User: What is the target, and where does the binder sit?

Advisor: It is a Flavobacterium histidine kinase, possibly just one domain of it. The site is a helical surface mixing hydrophobic and polar side chains. All structures here are modeled, so every effect on binding is a prediction, not a measurement.

User: The target sequence is: MSNLSQYDAAFSRFYNCMRIKTLPLYSFDFHHEYTKVLQNTFIDTARIKDLATRNKWKDTNWDLQSILRDDVVIVTDANLKIVFASHNLVKMNGYVEEEVLGQSPKMFQGEVTNKITSSKIKKAIEAQEPFENVVMNYKKNGEVYACLIKGYPLFNSKGELSHYIAFERAA

The starting minibinder is: SDPIEKVVEVQDQMDEELKAAAKEGDVDLMQEIKEEFMEILEEIVEDAPQSPNFELIQEFVEVYREFEGELLEEIREALEEEND

In silico complex, binder last:
């Protein structure tokens, strides 16, 4: 076998190796990203179910895996302090859960937030009633976005207000 | 103590080992890694039948197994196409 044949063989192996490394790494990057989304969906589902069980919430037959595909889930206590936010919060508004725990959802509002809309939500919360509104919110980086919020009061087995849950998406 | 957290930890370790094997183009090693870690994941499921989230954990591990199988098949097909 001549030296030219060995060179051609090495050249082919180099290109094959280069393509294989590029293709698996690219596919693996998509795989890894989707794996994290899958993990976070199952973790968030389990955490919401644990909250529901510990607080004995009524009427909690949500399809949480379907909801979490498209929506952020935020739970507050009866005093409107955030006690849970799903992992997909960061994609919607730039905050991670640790940054919002213990705070009011009002932290997302600002000057462009419509006061009539905020008043309607406040009245629904005071009446312990569901609501659905588009609210102009601020991301962590200050960008304004329209947020569709569906909020629901959660009652325990004694009929007492326990928590509020909101399903949210960028509109 | 939480079986879902254990599953996530094992999957993350598996992903790191798969990534290293993929960088070397070693598909046979990737298959061995998958088989070893899937056995560990199945043991976690078998040890958690009393968990309030048992059905969710079962579904999670099964969906993950299918997803990893698709990845490995795509890599094998890519290797075969390059040899043509």

Is the binder's glycine 25 to glutamine variant worse at binding than this parent sequence?

Advisor: No, it is predicted to be equivalent. Neither residue makes steady contact with the target from this loop, so the parent sequence stays.

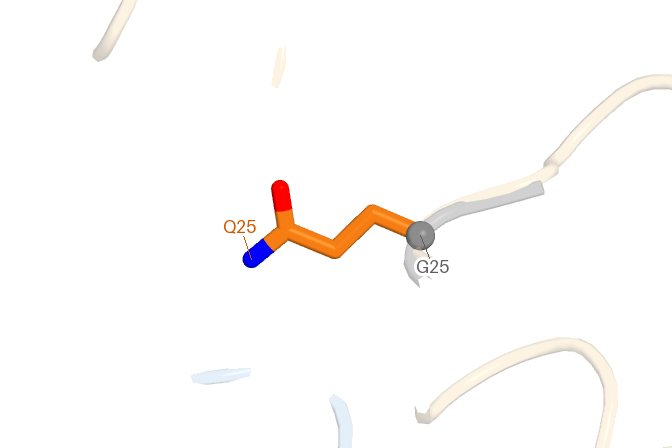
Glycine 25 to glutamine, with the old side chain gray and the new one orange; target residues are blue in close-ups, but none is near enough here. Each close-up shows one of several predicted models, with close polar atoms joined by dashes; the text goes by what most predictions agree on, which may be fewer bonds.

User: Would ordering lysine 23 to glutamine give me a better binder?

Advisor: No, an equivalent one is expected. The lysine, on the binder's first helix, has no steady partner. Glutamine rests against target Leu25 in a shifted pose, without apparent benefit, and is not kept.

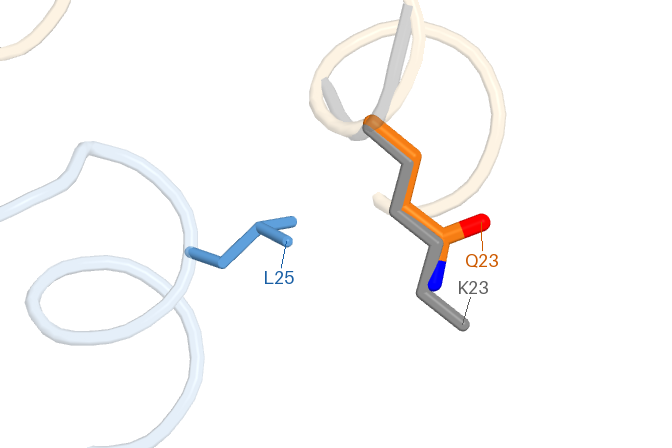
Lysine 23 to glutamine, with target Leu25.

User: Where does leucine 56 to serine stand relative to the parent sequence?

Advisor: Far behind in predicted binding. From the binder's third helix, Leu56 nestles against target Phe42, Thr45 and Ala46. Serine yields no reliable pose, probably because it is too small and polar to cover that patch.

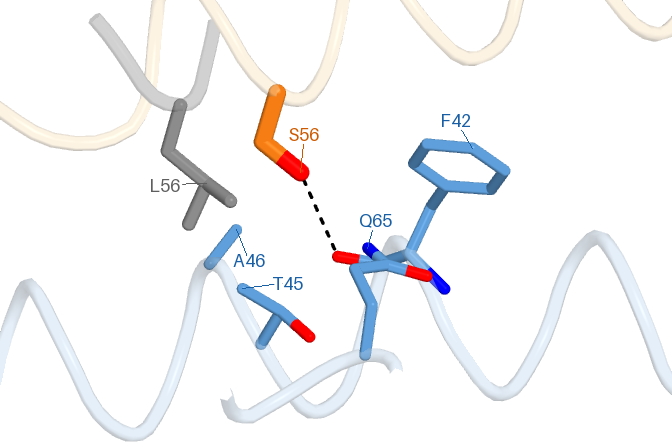
Leucine 56 to serine, with target Phe42, Thr45 and Ala46.

User: With asparagine 53 to lysine, does the binder become less sticky?

Advisor: Yes, far less sticky in the predictions. This loop asparagine lies against target Ala46, and with lysine the binder's placement becomes uncertain. A long, positive side chain may fit poorly there, especially near target Lys49.

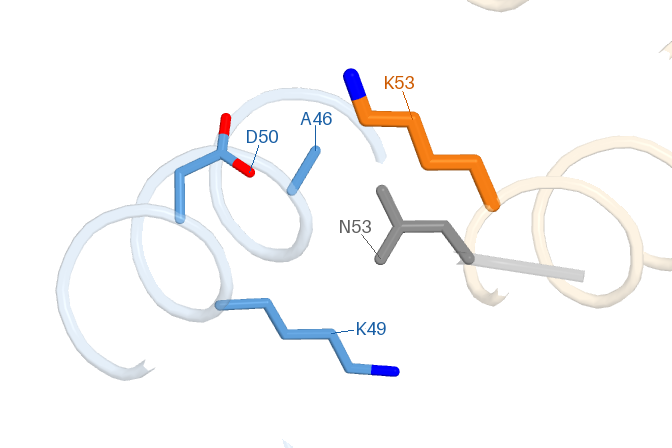
Asparagine 53 to lysine, with target Ala46, Lys49 and Asp50.

User: Rate glutamate 59 to tyrosine together with phenylalanine 67 to tyrosine: helps, hurts, or neutral?

Advisor: The pair hurts predicted binding. On the third helix, Glu59 touches target Phe42 and hydrogen-bonds to target Gln65, while Phe67 leans on target His31 and Tyr34. The variant has no dependable pose, and neither mutation can be blamed individually.

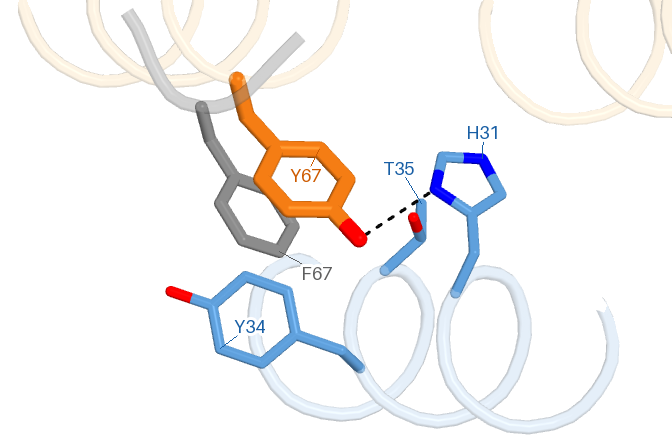
Phenylalanine 67 to tyrosine, with target His31, Tyr34 and Thr35.

User: Is leucine 56 to phenylalanine a stronger binder than the parent sequence, or a weaker one?

Advisor: A far weaker one, as modeled. Leucine's fit against target Phe42, Thr45 and Ala46 gives way to an uncertain pose. Phenylalanine is hydrophobic too, so shape probably matters as well.

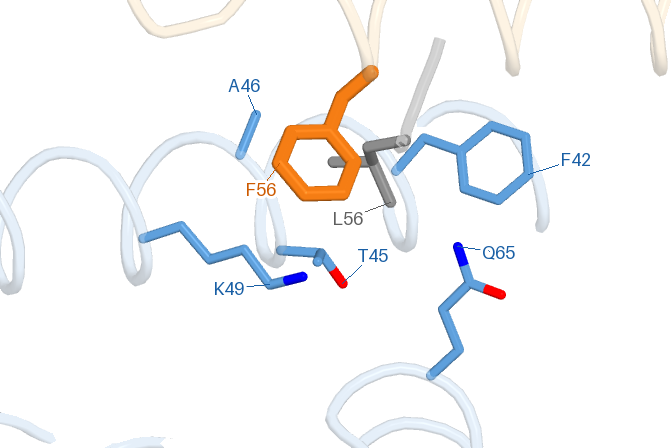
Leucine 56 to phenylalanine, with target Phe42, Thr45 and Ala46.

User: Is the leucine 56 to tyrosine variant worse at binding than the parent sequence?

Advisor: Yes, it is predicted to be far worse, again without a reliable pose. Taken with serine and phenylalanine, this suggests the patch suits a medium-sized, branched, nonpolar side chain. Leucine stays.

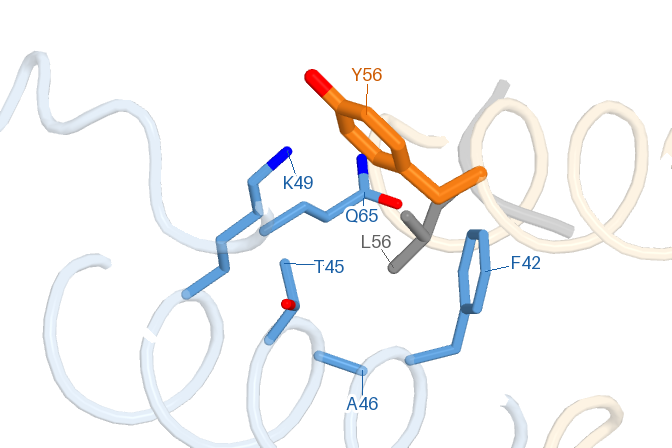
Leucine 56 to tyrosine, overlaid on the parent's pose, with target Phe42, Thr45 and Ala46.

User: Would ordering isoleucine 4 to glutamine give me a better binder?

Advisor: No, a far worse one is expected. Ile4, early in the first helix, only grazes target Phe42, Ile43 and Ala46, yet glutamine leaves the pose unresolved. Such light contact hardly explains the loss, though a polar amide may be unwelcome beside this hydrophobic patch.

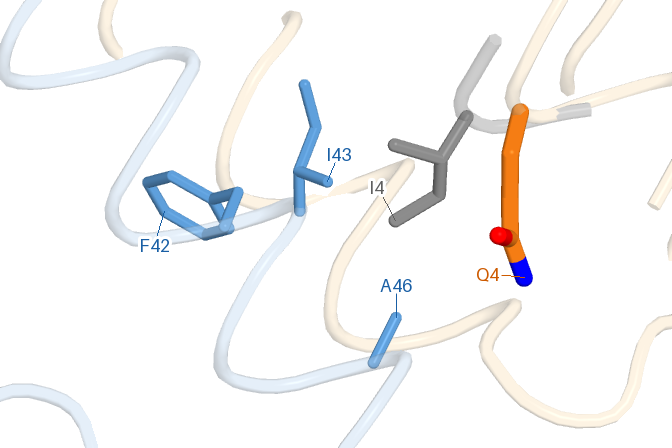
Isoleucine 4 to glutamine, overlaid on the parent's pose, with target Phe42, Ile43 and Ala46.

User: Where does phenylalanine 67 to leucine stand?

Advisor: Ahead in predicted binding, so it becomes the parent sequence. Leucine keeps the contact with target Tyr34 and trades target His31 for Tyr7. The smaller side chain may settle better against those rings. The gain comes even though binder Glu59 loses target Phe42 and Gln65, and binder Val63 loosens from target Leu38.

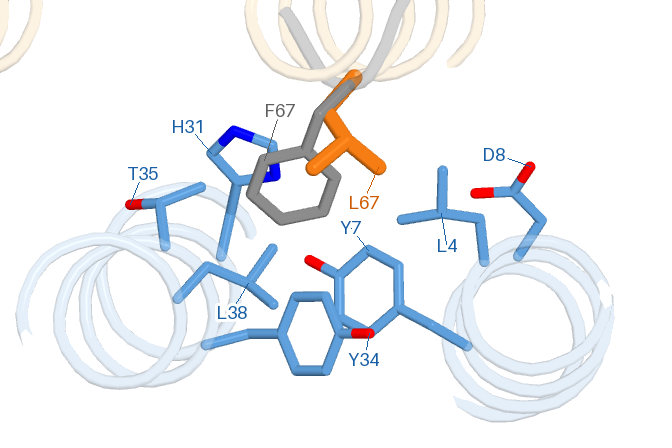
Phenylalanine 67 to leucine, with target Tyr7, His31 and Tyr34.

User: With glutamate 68 to serine, does the binder become less sticky?

Advisor: No, it is modeled as equally sticky. This third-helix glutamate hydrogen-bonds to and lies against target His31, which serine only brushes. The pose shifts, bringing binder Asp15 onto target Phe28 and binder Val63 onto target Leu38, perhaps in compensation. Glutamate stays.

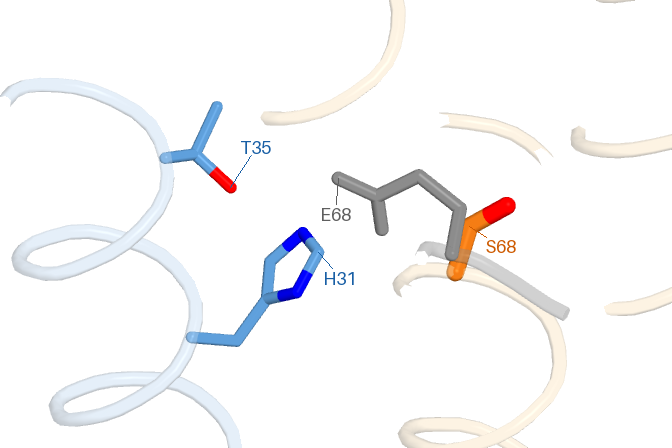
Glutamate 68 to serine, with target His31 and Thr35.

User: Rate isoleucine 4 to leucine together with glutamate 70 to leucine.

Advisor: The pair hurts in the predictions. Ile4 now sits firmly on target Phe42 and Ala46, whereas leucine merely skims them. On the third helix, Leu70 removes a like-charge pairing with target Asp8 but scarcely reaches target Tyr15. Binder Leu79 also loses target Pro24. Looser packing may outweigh the charge relief, but the mutations' effects cannot be separated.

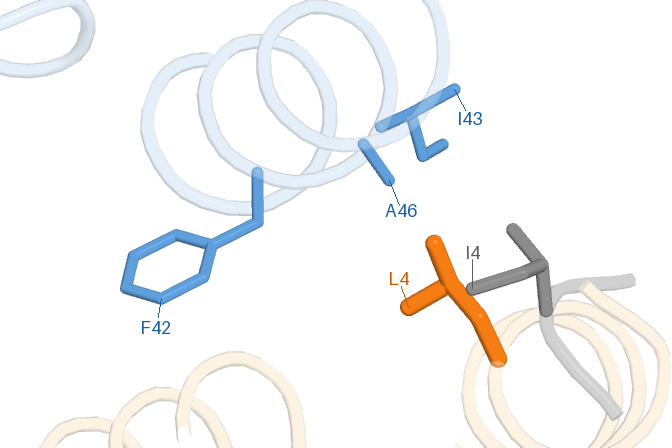
Isoleucine 4 to leucine, with target Phe42, Ile43 and Ala46.

User: Is leucine 18 to methionine a stronger binder, or a weaker one?

Advisor: A stronger one, as computed, and it becomes the parent sequence. Both side chains reach target Phe28 from the first helix, and binder Leu71 loses target Ser27, so the contacts do not explain the gain. Flexible methionine may simply mold better to the ring.

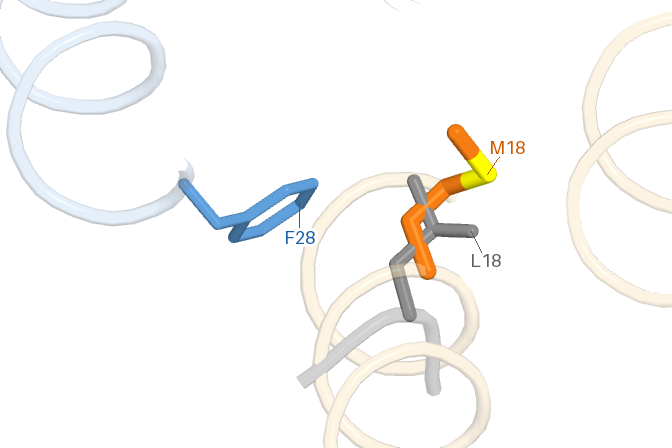
Leucine 18 to methionine, with target Phe28.

User: Is the variant with valine 63 to glutamate and leucine 71 to phenylalanine worse at binding?

Advisor: No, it is predicted to be better, and both third-helix mutations enter the parent sequence. Val63 only grazes target Leu38, and glutamate has no steady partner. Phe71 keeps leucine's contacts with target Phe28 and His31 and adds Ser27. Binder Ile75 gains target Ser27, and binder Leu79 gains target Leu23. Fuller packing is a plausible cause, but neither mutation is tested alone.

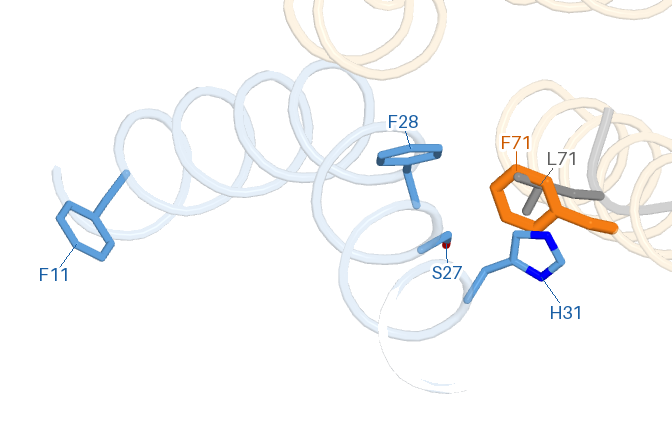
Leucine 71 to phenylalanine, with target Ser27, Phe28 and His31.

User: Would ordering glutamine 11 to methionine give me a better binder?

Advisor: No, an equivalent one is expected. Methionine preserves this first-helix contact with target Gln39 but gives up the hydrogen bond, and binder Asp12 loses its bond to that residue too. A new hydrogen bond from the backbone of binder Ala78 to target Arg19 may offset this. Glutamine stays.

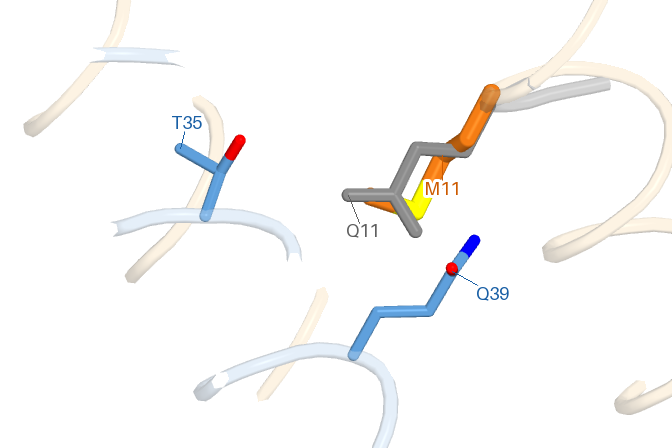
Glutamine 11 to methionine, with target Thr35 and Gln39.

User: Where does lysine 19 to glutamate stand?

Advisor: Level with the parent sequence in predicted binding, and it is not kept. This first-helix lysine lies across target Leu25 and Phe28. Glutamate retains only Phe28 and puts negative charge near target Asp29, apparently at little cost.

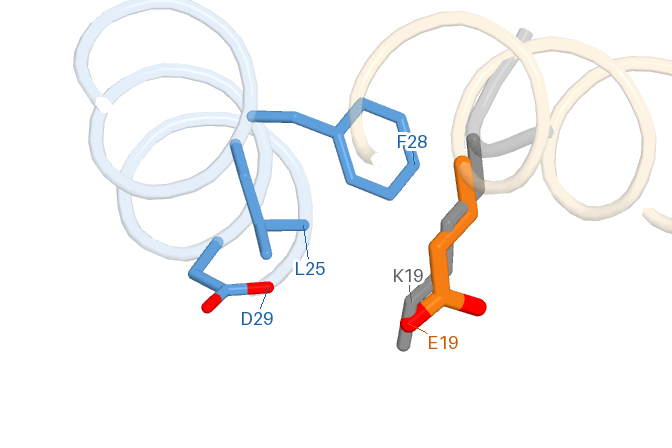
Lysine 19 to glutamate, with target Leu25, Phe28 and Asp29.

User: With glycine 25 to glutamine in the current parent sequence, does the binder become less sticky?

Advisor: No, it is modeled as equally sticky, so glycine stays. Glycine now brushes target Lys21 and Pro24, while glutamine settles on Pro24. Binder Glu63 picks up target Leu38 and a hydrogen bond to target Asn3, but binder Ile4 loses target Ala46.

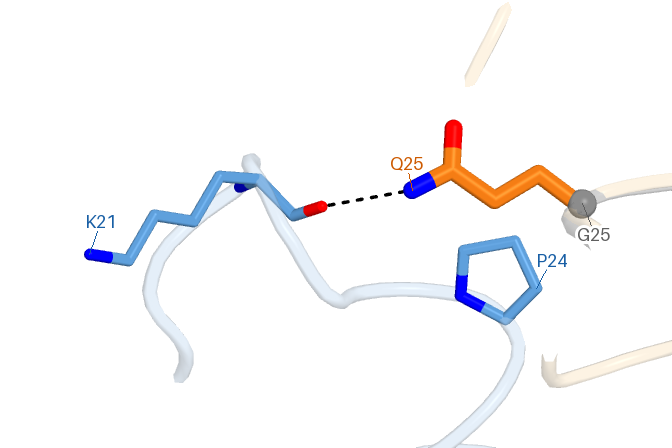
Glycine 25 to glutamine, with target Lys21 and Pro24.

User: Which candidate is best overall?

Advisor: The one combining leucine 18 to methionine, valine 63 to glutamate, phenylalanine 67 to leucine and leucine 71 to phenylalanine. It is predicted to bind far better than the start, with a confidently modeled interface.

Its sequence is: SDPIEKVVEVQDQMDEEMKAAAKEGDVDLMQEIKEEFMEILEEIVEDAPQSPNFELIQEFVEEYRELEGEFLEEIREALEEEND

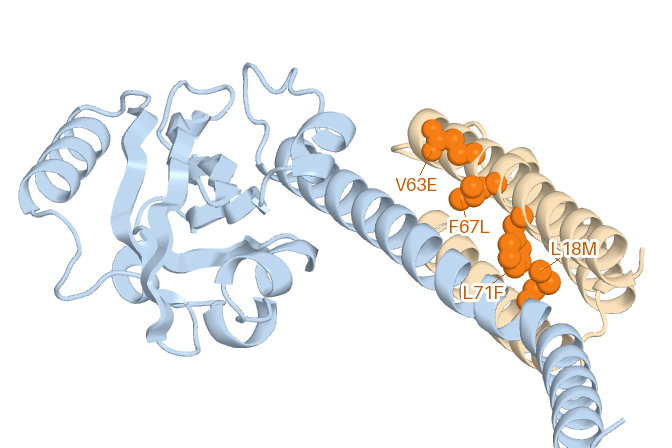
The final complex, target pale blue and binder pale orange, with the mutated side chains as orange spheres.

User: What does this target want from a binder?

Advisor: The predictions favor branched, nonpolar side chains around target Phe42 and Ala46, namely binder Ile4 and Leu56. Binder Val8 and Phe60 adjoin them, though neither is varied. Further along, they favor leucine at binder position 67 against target Tyr34 and flexible methionine at 18 against target Phe28. Phenylalanine at 71, spanning target Ser27, Phe28 and His31, is favored in combination with glutamate at 63.

Polar contacts look more negotiable. Binder Gln11 and Glu68 form hydrogen bonds, yet each can be replaced with little predicted change, as can binder Lys19, Lys23 and Gly25.

The predictions disfavor serine or aromatic rings at binder position 56, glutamine at 4 and lysine at 53, along with paired tyrosines at 59 and 67 and paired leucines at 4 and 70.